Client: The target is RelE, the mRNA-degrading toxin of the RelBE toxin-antitoxin system from Methylomagnum ishizawai, and the binder is a nanobody.

Target sequence: MVTISPQAAIAIRSLLPQDRNRIEYQTHLLARFPDDEYILRHVQRLTGEKSTYLLRATPELRILFRYEQGETEVLDVVAHRRLEKMFYSVY

Starting design: QVQLQESGGGLVQAGGSLRLSCAASGSTDTINSYGWYRQAPGKQRELVAHSFMGTTLTYADSVKGRFTISRDNAKNTVYLQMNSLKPEDTAVYYCNAGALTSDLRVIHYWGQGTQVTVSS

Here is the predicted structure of the unmutated complex.
């Protein structure tokens, strides 16, 4: 089962139509996590105690989601560029 | 926890090559980026090469075309191949790994550094 958090719903609604369509398709694929080979190749686990992951949905967009015991919650949709800048903010 | 250990530094003649290695251990499945930084005496540390999520590579202008970052996933090791070395490449080179948290903050891990000295 896949649920969409309020924050993620806002982020998805704000996307241009072509990006929204691709993101909505990718959220449907998350219903198959962890069994889908495509999703597994495009997912990275995040650090921390909760099973939280980042999906490379498009070259420009990432889907943040949590997975526990067959339940998936989409937490946010973020730009790849925003995440990249965070890694450069070393000093 | 992630530990990083650099190796491969040393003394080399100008025009020569070196390959730096950075072996990662610990919770490496959560690492989202690897980078090489360098710091010369009296200067601020600067980015040399960075690999974000395996798909986005960034190089300092001063090293483009000469340096290449790469990774061996089986060995949890990231490399910096440095070709056509110049005296101005002399610095301590640091490996960096970044792990993204669920609240979208980055935890950075650093190696202790390896000295590269390029003689003219």
């Amino acid at each position: 089962m896949v649920t969409i958090s309020p924050q993620a719903a806002i982020a998805i609604r704000s996307l241009l139509p072509q990006d929204r369509n691709r993101i909505e398709y990718q959220t449907h694929l998350l219903a198959r996590f962890p069994d889908d080979e495509y999703i597994l190749r495009h997912v990275q686990r995040l650090t921390g105690e909760k099973s939280t992951y980042l999906l490379r949905a498009t070259p420009e967009l990432r889907i943040l989601f949590r997975y526990e015991q067959g339940e998936t919650e989409v937490l946010d949709v973020v730009a790849h560029r925003r995440l990249e800048k965070m890694f450069y903010s070393v000093y | 926890q992630v530990q990083l250990q650099e190796s491969g530094g040393g003394l080399v003649q100008a025009g020569g090559s070196l390959r730096l290695s950075c072996a990662a251990s610990g919770s490496t499945d959560t690492i989202n980026s690897y980078g090489w930084y360098r710091q010369a005496p009296g200067k601020q540390r600067e980015l040399v090469a960075h690999s974000f999520m395996g798909t986005t590579l960034t190089y300092a202008d001063s090293v483009k075309g000469r340096f290449t970052i790469s990774r061996d996933n089986a060995k949890n090791t990231v490399y910096l191949q440095m070709n056509s070395l110049k005296p101005e490449d002399t610095a301590v080179y640091y490996c960096n790994a970044g792990a993204l948290t669920s609240d979208l903050r980055v935890i950075h891990y650093w190696g202790q550094g390896t000295q590269v000295t390029v003689s003219s």

How does the nanobody sit?

Consultant: All structures and binding outcomes here are computational estimates, and none has been measured. Numbering runs sequentially along each chain, without an antibody scheme.

In CDR1, binder D29 forms a salt bridge with target R45. In CDR2, F52 rests against target H80, L83, E84 and F87, while T58 hydrogen bonds to target Y88. In CDR3, L100 nestles against target L46, L54 and F87 and makes a backbone hydrogen bond with T47. Framework Y37 and W110 cover target V90. This design is our first reference, the best so far against which each round is compared.

Client: What does the first round, D29T, do?

Consultant: Predicted binding is about the same. Threonine gives up the salt bridge to target R45 and finds no lasting partner, so that charge pair appears dispensable.

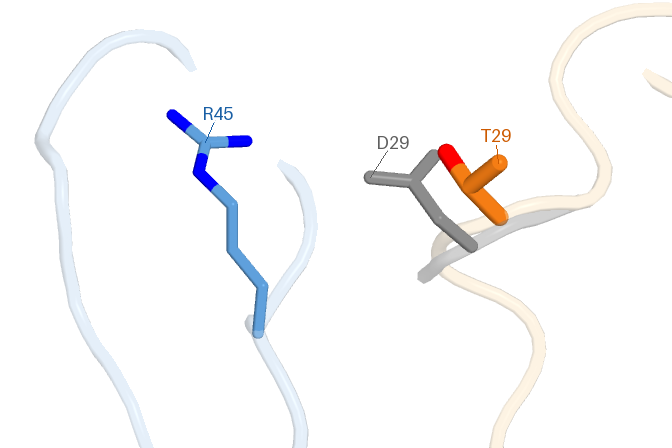
D29T beside target R45, with the old side chain gray, the new one orange and target residues blue. Only one of the repeated predictions is pictured each time, with dashes for its possible hydrogen bonds; a bond that most other predictions lack is treated as absent in the text.

Client: And T58V with A99W?

Consultant: The modelled interface holds level. V58 lacks the hydroxyl that bonded to target Y88. In CDR3, where alanine only grazed the target, W99 reaches G48 and hydrogen bonds to E49. CDR1 loses contacts with target R45, L46 and T47, so gains and losses may cancel.

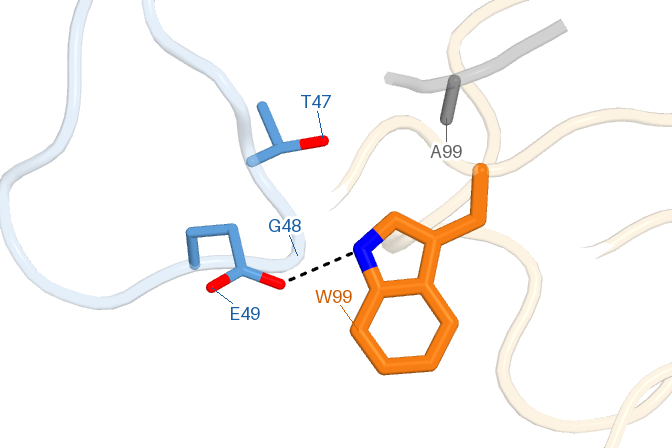
A99W with target T47, G48 and E49.

Client: What about D29Y and F52Y?

Consultant: This pair is predicted to bind much like the reference. Y29 trades the salt bridge for contact with target T47. Y52 keeps target H80, E84 and F87 but loses L83, and its added hydroxyl finds no hydrogen bond to the target.

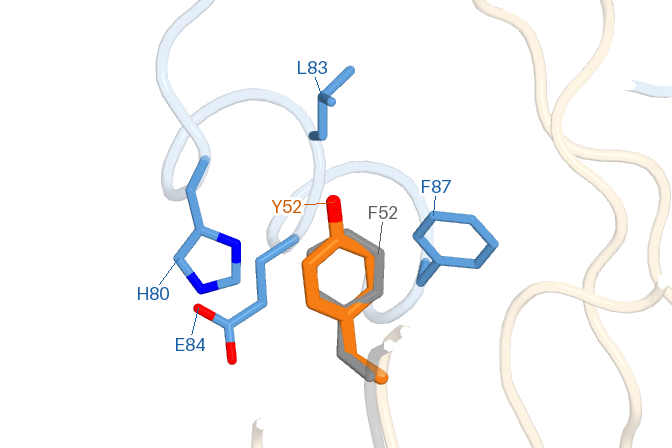
F52Y among target H80, L83, E84 and F87.

Client: How do L100Q and S102R fare in CDR3?

Consultant: The design is predicted to bind worse. It cannot be placed reliably, so the new contacts are unknown. L100 lay against hydrophobic target residues, and S102 against target T52. A polar glutamine plausibly suits that greasy patch poorly, but the bulky, charged arginine could also be responsible.

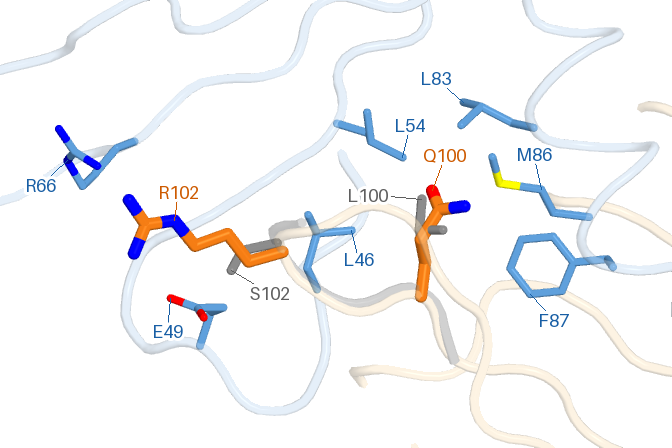
L100Q and S102R, with target L46, E49, L54, R66, L83, M86 and F87.

Client: What happens with T30V in CDR1?

Consultant: Predicted binding hardly moves. Valine, similar in shape to threonine, keeps target T47 but loses L46. The hydroxyl here seems unnecessary.

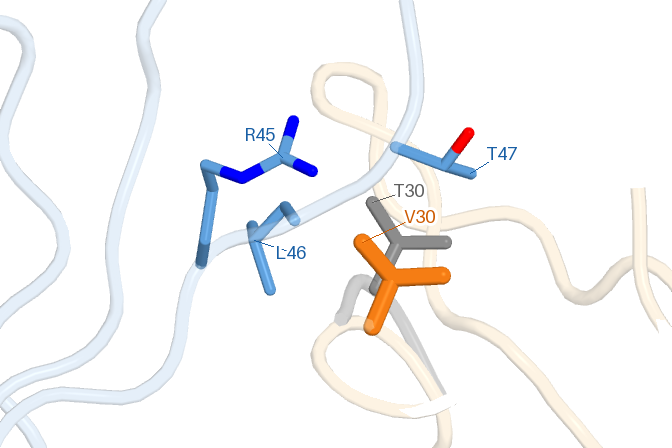
T30V beside target R45, L46 and T47.

Client: And L104P in CDR3?

Consultant: The modelled interface deteriorates, with no dependable pose. Leucine only brushed target L64, V78, R82, L83 and M86, so lost contact seems an insufficient explanation. Proline restricts the backbone and removes its amide hydrogen, which may disturb the loop.

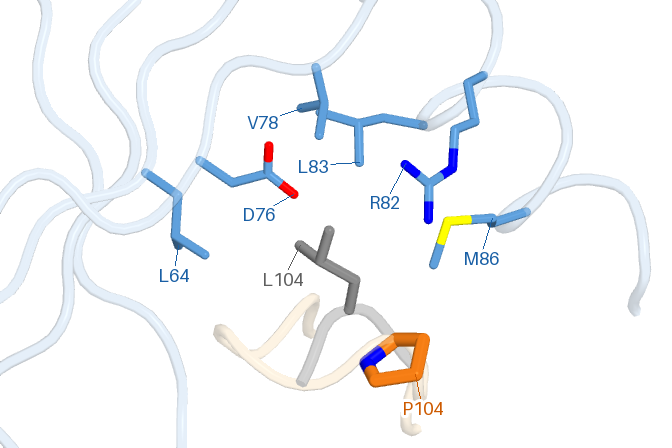
L104P laid onto the earlier design's pose, near target L64, D76, V78, R82, L83 and M86.

Client: What of T28I together with L104M?

Consultant: There is no real change in predicted binding. Neither residue at CDR1 position 28 holds onto the target. Flexible M104 settles against target L64, while binder D29 loses its salt bridge.

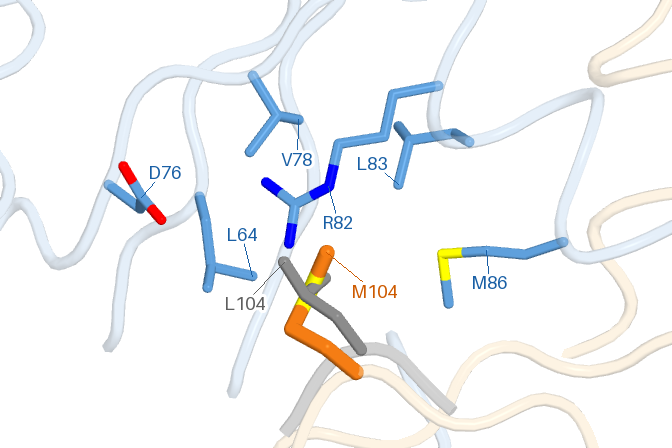
L104M with target L64, D76, V78, R82, L83 and M86.

Client: How about T30S with S102F?

Consultant: The prediction stays level. S30 keeps target T47 and loses L46. F102 retains target T52, adds G48 and K50, and makes a backbone hydrogen bond with T47. The D29 salt bridge and some other contacts disappear, possibly offsetting this.

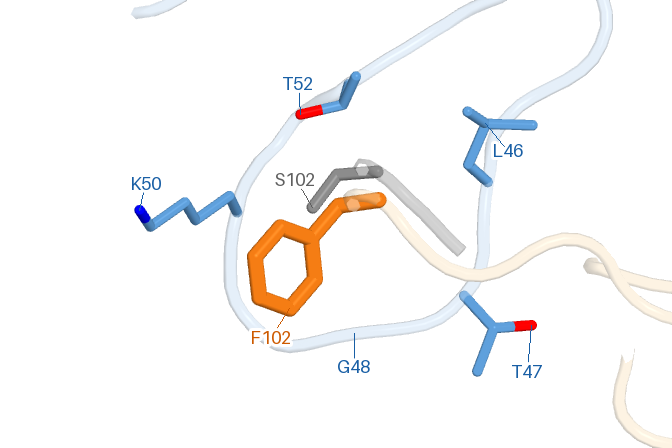
S102F with target L46, T47, G48, K50 and T52.

Client: What do M53E and T56S do in CDR2?

Consultant: This design is predicted to bind better and becomes the reference. Methionine lay against target L54 and R62, whereas glutamate forms a salt bridge with R62. Residue 56 shifts its hydrogen bond from target H80 to E84, and binder L104 settles against target L64. Pairing an acid with the arginine is a plausible cause, though the two substitutions arrive together.

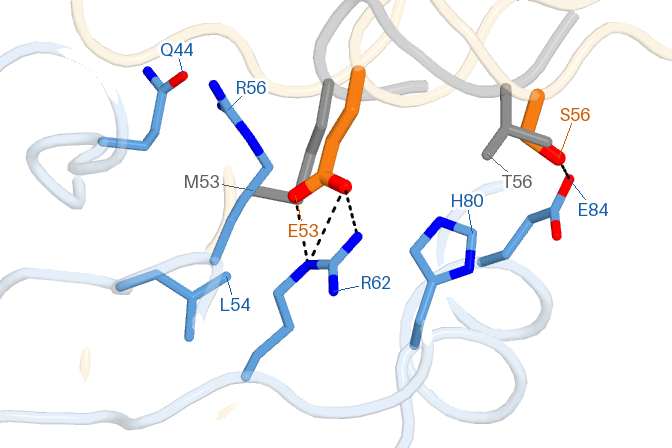
M53E and T56S with target Q44, L54, R56, R62, H80 and E84.

Client: With those carried forward, what does A99S do?

Consultant: The modelled interface is essentially unchanged. Both small side chains touch target T47, and serine's hydroxyl gains no bond to the target.

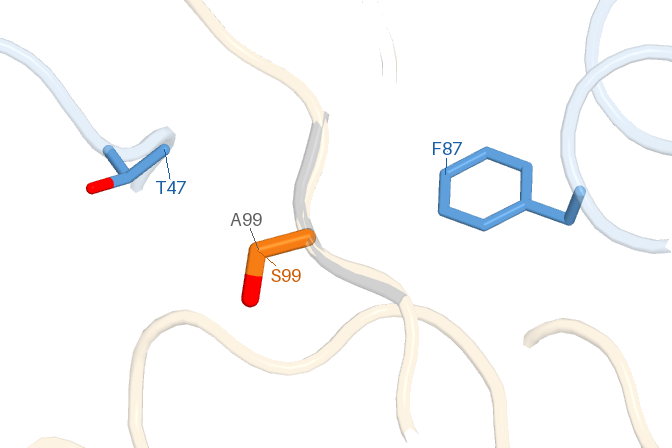
A99S near target T47 and F87.

Client: And S56I with T58L?

Consultant: Predicted binding matches the reference. Hydrogen bonds to target E84 and Y88 give way to nonpolar contact, I56 with H80 and L58 with Y88. This stretch of helix apparently accepts either chemistry.

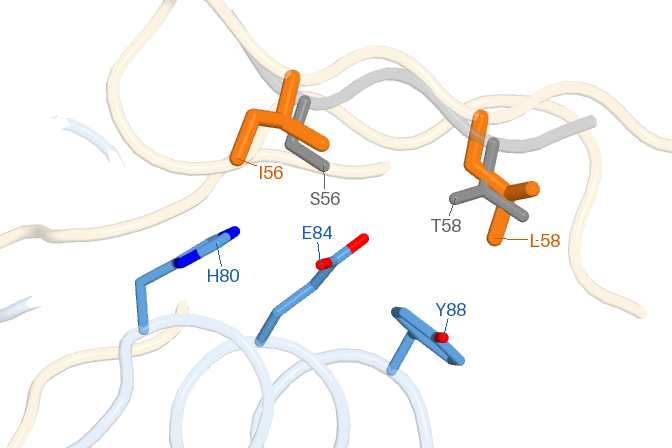
S56I and T58L beside target H80, E84 and Y88.

Client: What about S102W?

Consultant: It makes little predicted difference. Tryptophan keeps target T52, reaches K50 and gains a backbone hydrogen bond with T47. As with phenylalanine, a ring fits without evident benefit.

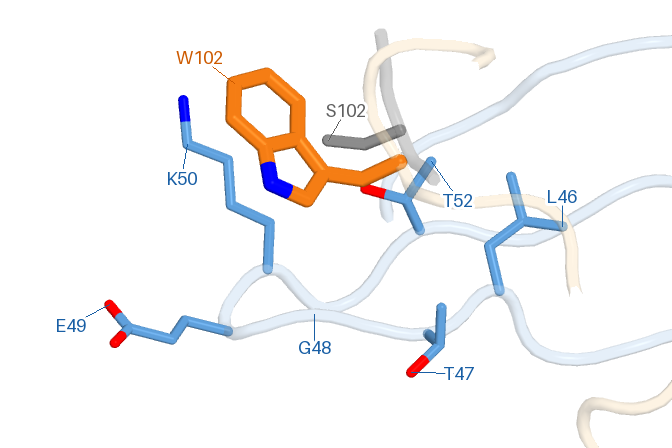
S102W with target L46, T47, G48, E49, K50 and T52.

Client: How does S56T fare alongside L104M?

Consultant: Predicted binding is again comparable. T56 bonds to target H80 instead of E84 and touches both, while M104 extends from target L64 to V78. Restoring threonine has no apparent cost, hinting that E53 drove the earlier gain, although M104 clouds the comparison.

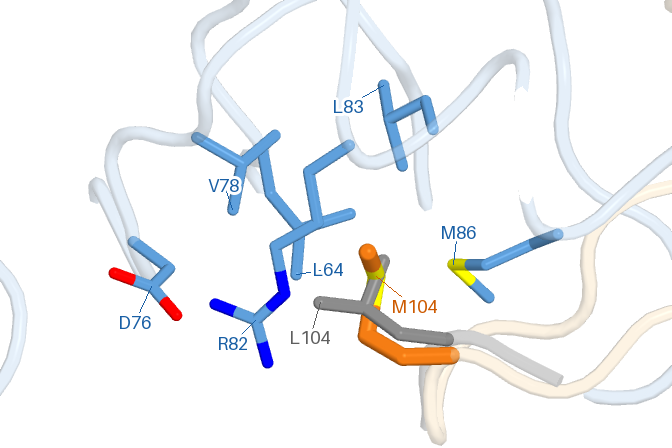
L104M near target L64, D76, V78, R82, L83 and M86.

Client: And L104W?

Consultant: The modelled interface is neither better nor worse. Leucine rested against target L64, while tryptophan also spreads across L54, V78 and L83 and hydrogen bonds to D76. There is room for it, but the contacts don't explain why filling that room brings no gain.

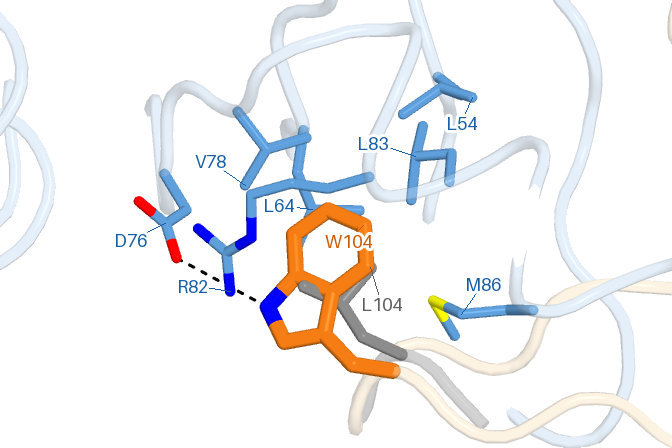
L104W among target L54, L64, D76, V78, R82, L83 and M86.

Client: What does S102G do?

Consultant: The modelled interface improves, and G102 joins the reference. Serine leaned on target T52, whereas glycine only skims L46, T47, T52 and L64. The contacts don't account for the gain. Perhaps glycine allows a backbone shape that serine and the aromatic residues cannot easily adopt.

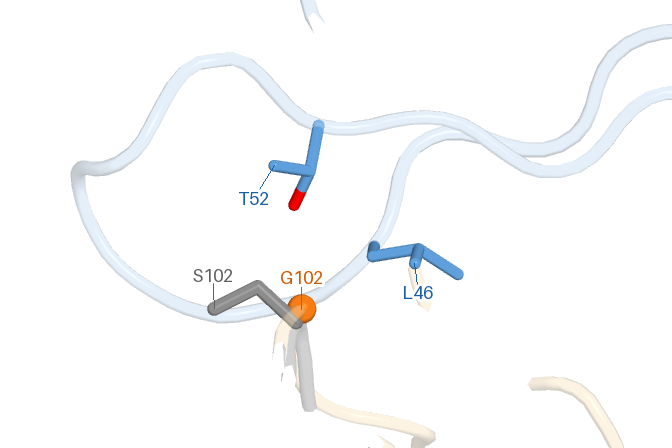
S102G near target L46 and T52.

Client: What about L100N with Y109V, both in CDR3?

Consultant: The design is predicted to bind far worse, and its placement is too uncertain to read contacts from. L100 lay against target L46 and F87 and bonded to the T47 backbone, while Y109 only grazed T47. Both rounds that make position 100 polar do worse, suggesting it needs a hydrophobic side chain, though neither isolates that substitution.

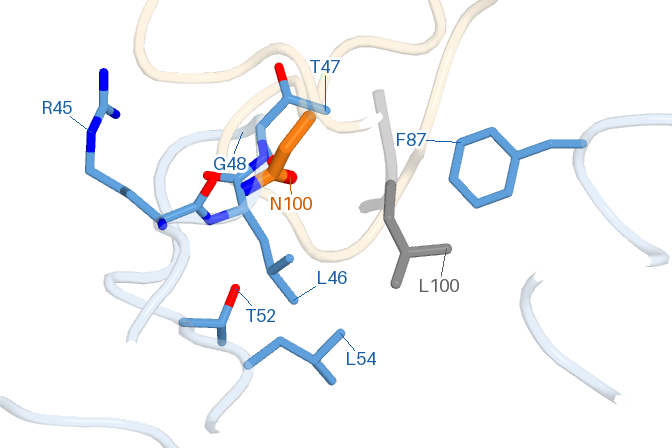
L100N laid onto the earlier design's pose, with target R45, L46, T47, G48, T52, L54 and F87.

Client: And N32L in CDR1?

Consultant: It is predicted to bind better and becomes the reference. In the previous reference, asparagine touched target F87; leucine keeps that contact and also lies against Q44. A nonpolar side chain probably suits the aromatic ring better than an amide, which is costly to bury without a hydrogen bond partner.

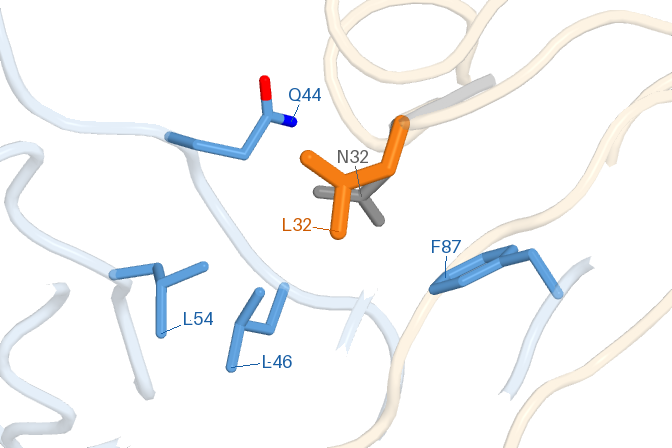
N32L with target Q44, L46, L54 and F87.

Client: Which design comes out best overall?

Consultant: The one carrying N32L, M53E, T56S and S102G. It is predicted to bind far better than the start, with moderate confidence in the modelled interface.

Final design: QVQLQESGGGLVQAGGSLRLSCAASGSTDTILSYGWYRQAPGKQRELVAHSFEGTSLTYADSVKGRFTISRDNAKNTVYLQMNSLKPEDTAVYYCNAGALTGDLRVIHYWGQGTQVTVSS

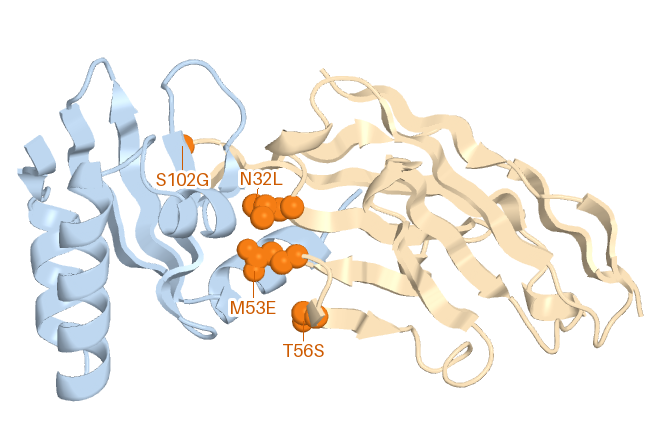
The whole final complex, with the target pale blue, the binder pale orange and side chains that differ from the start as orange spheres.

Client: So what does this target want from a binder?

Consultant: The predictions favor hydrophobic cover around target F87, supplied by binder L32, F52, L100 and V106, with L100 also meeting target L46 and the T47 backbone. They favor glycine at binder position 102 and, less certainly, an acid at 53 facing target R62. Binder H50 and T58 meet target Y88, while Y37, H108 and W110 cover V90, although of these only T58 is varied.

Binder positions 29, 30, 56, 58 and 99 tolerate the alternatives tried, and larger side chains at 102 or 104 can add contact without improving predicted binding. The predictions argue against proline at 104 and, on evidence from paired substitutions, against polar residues at 100.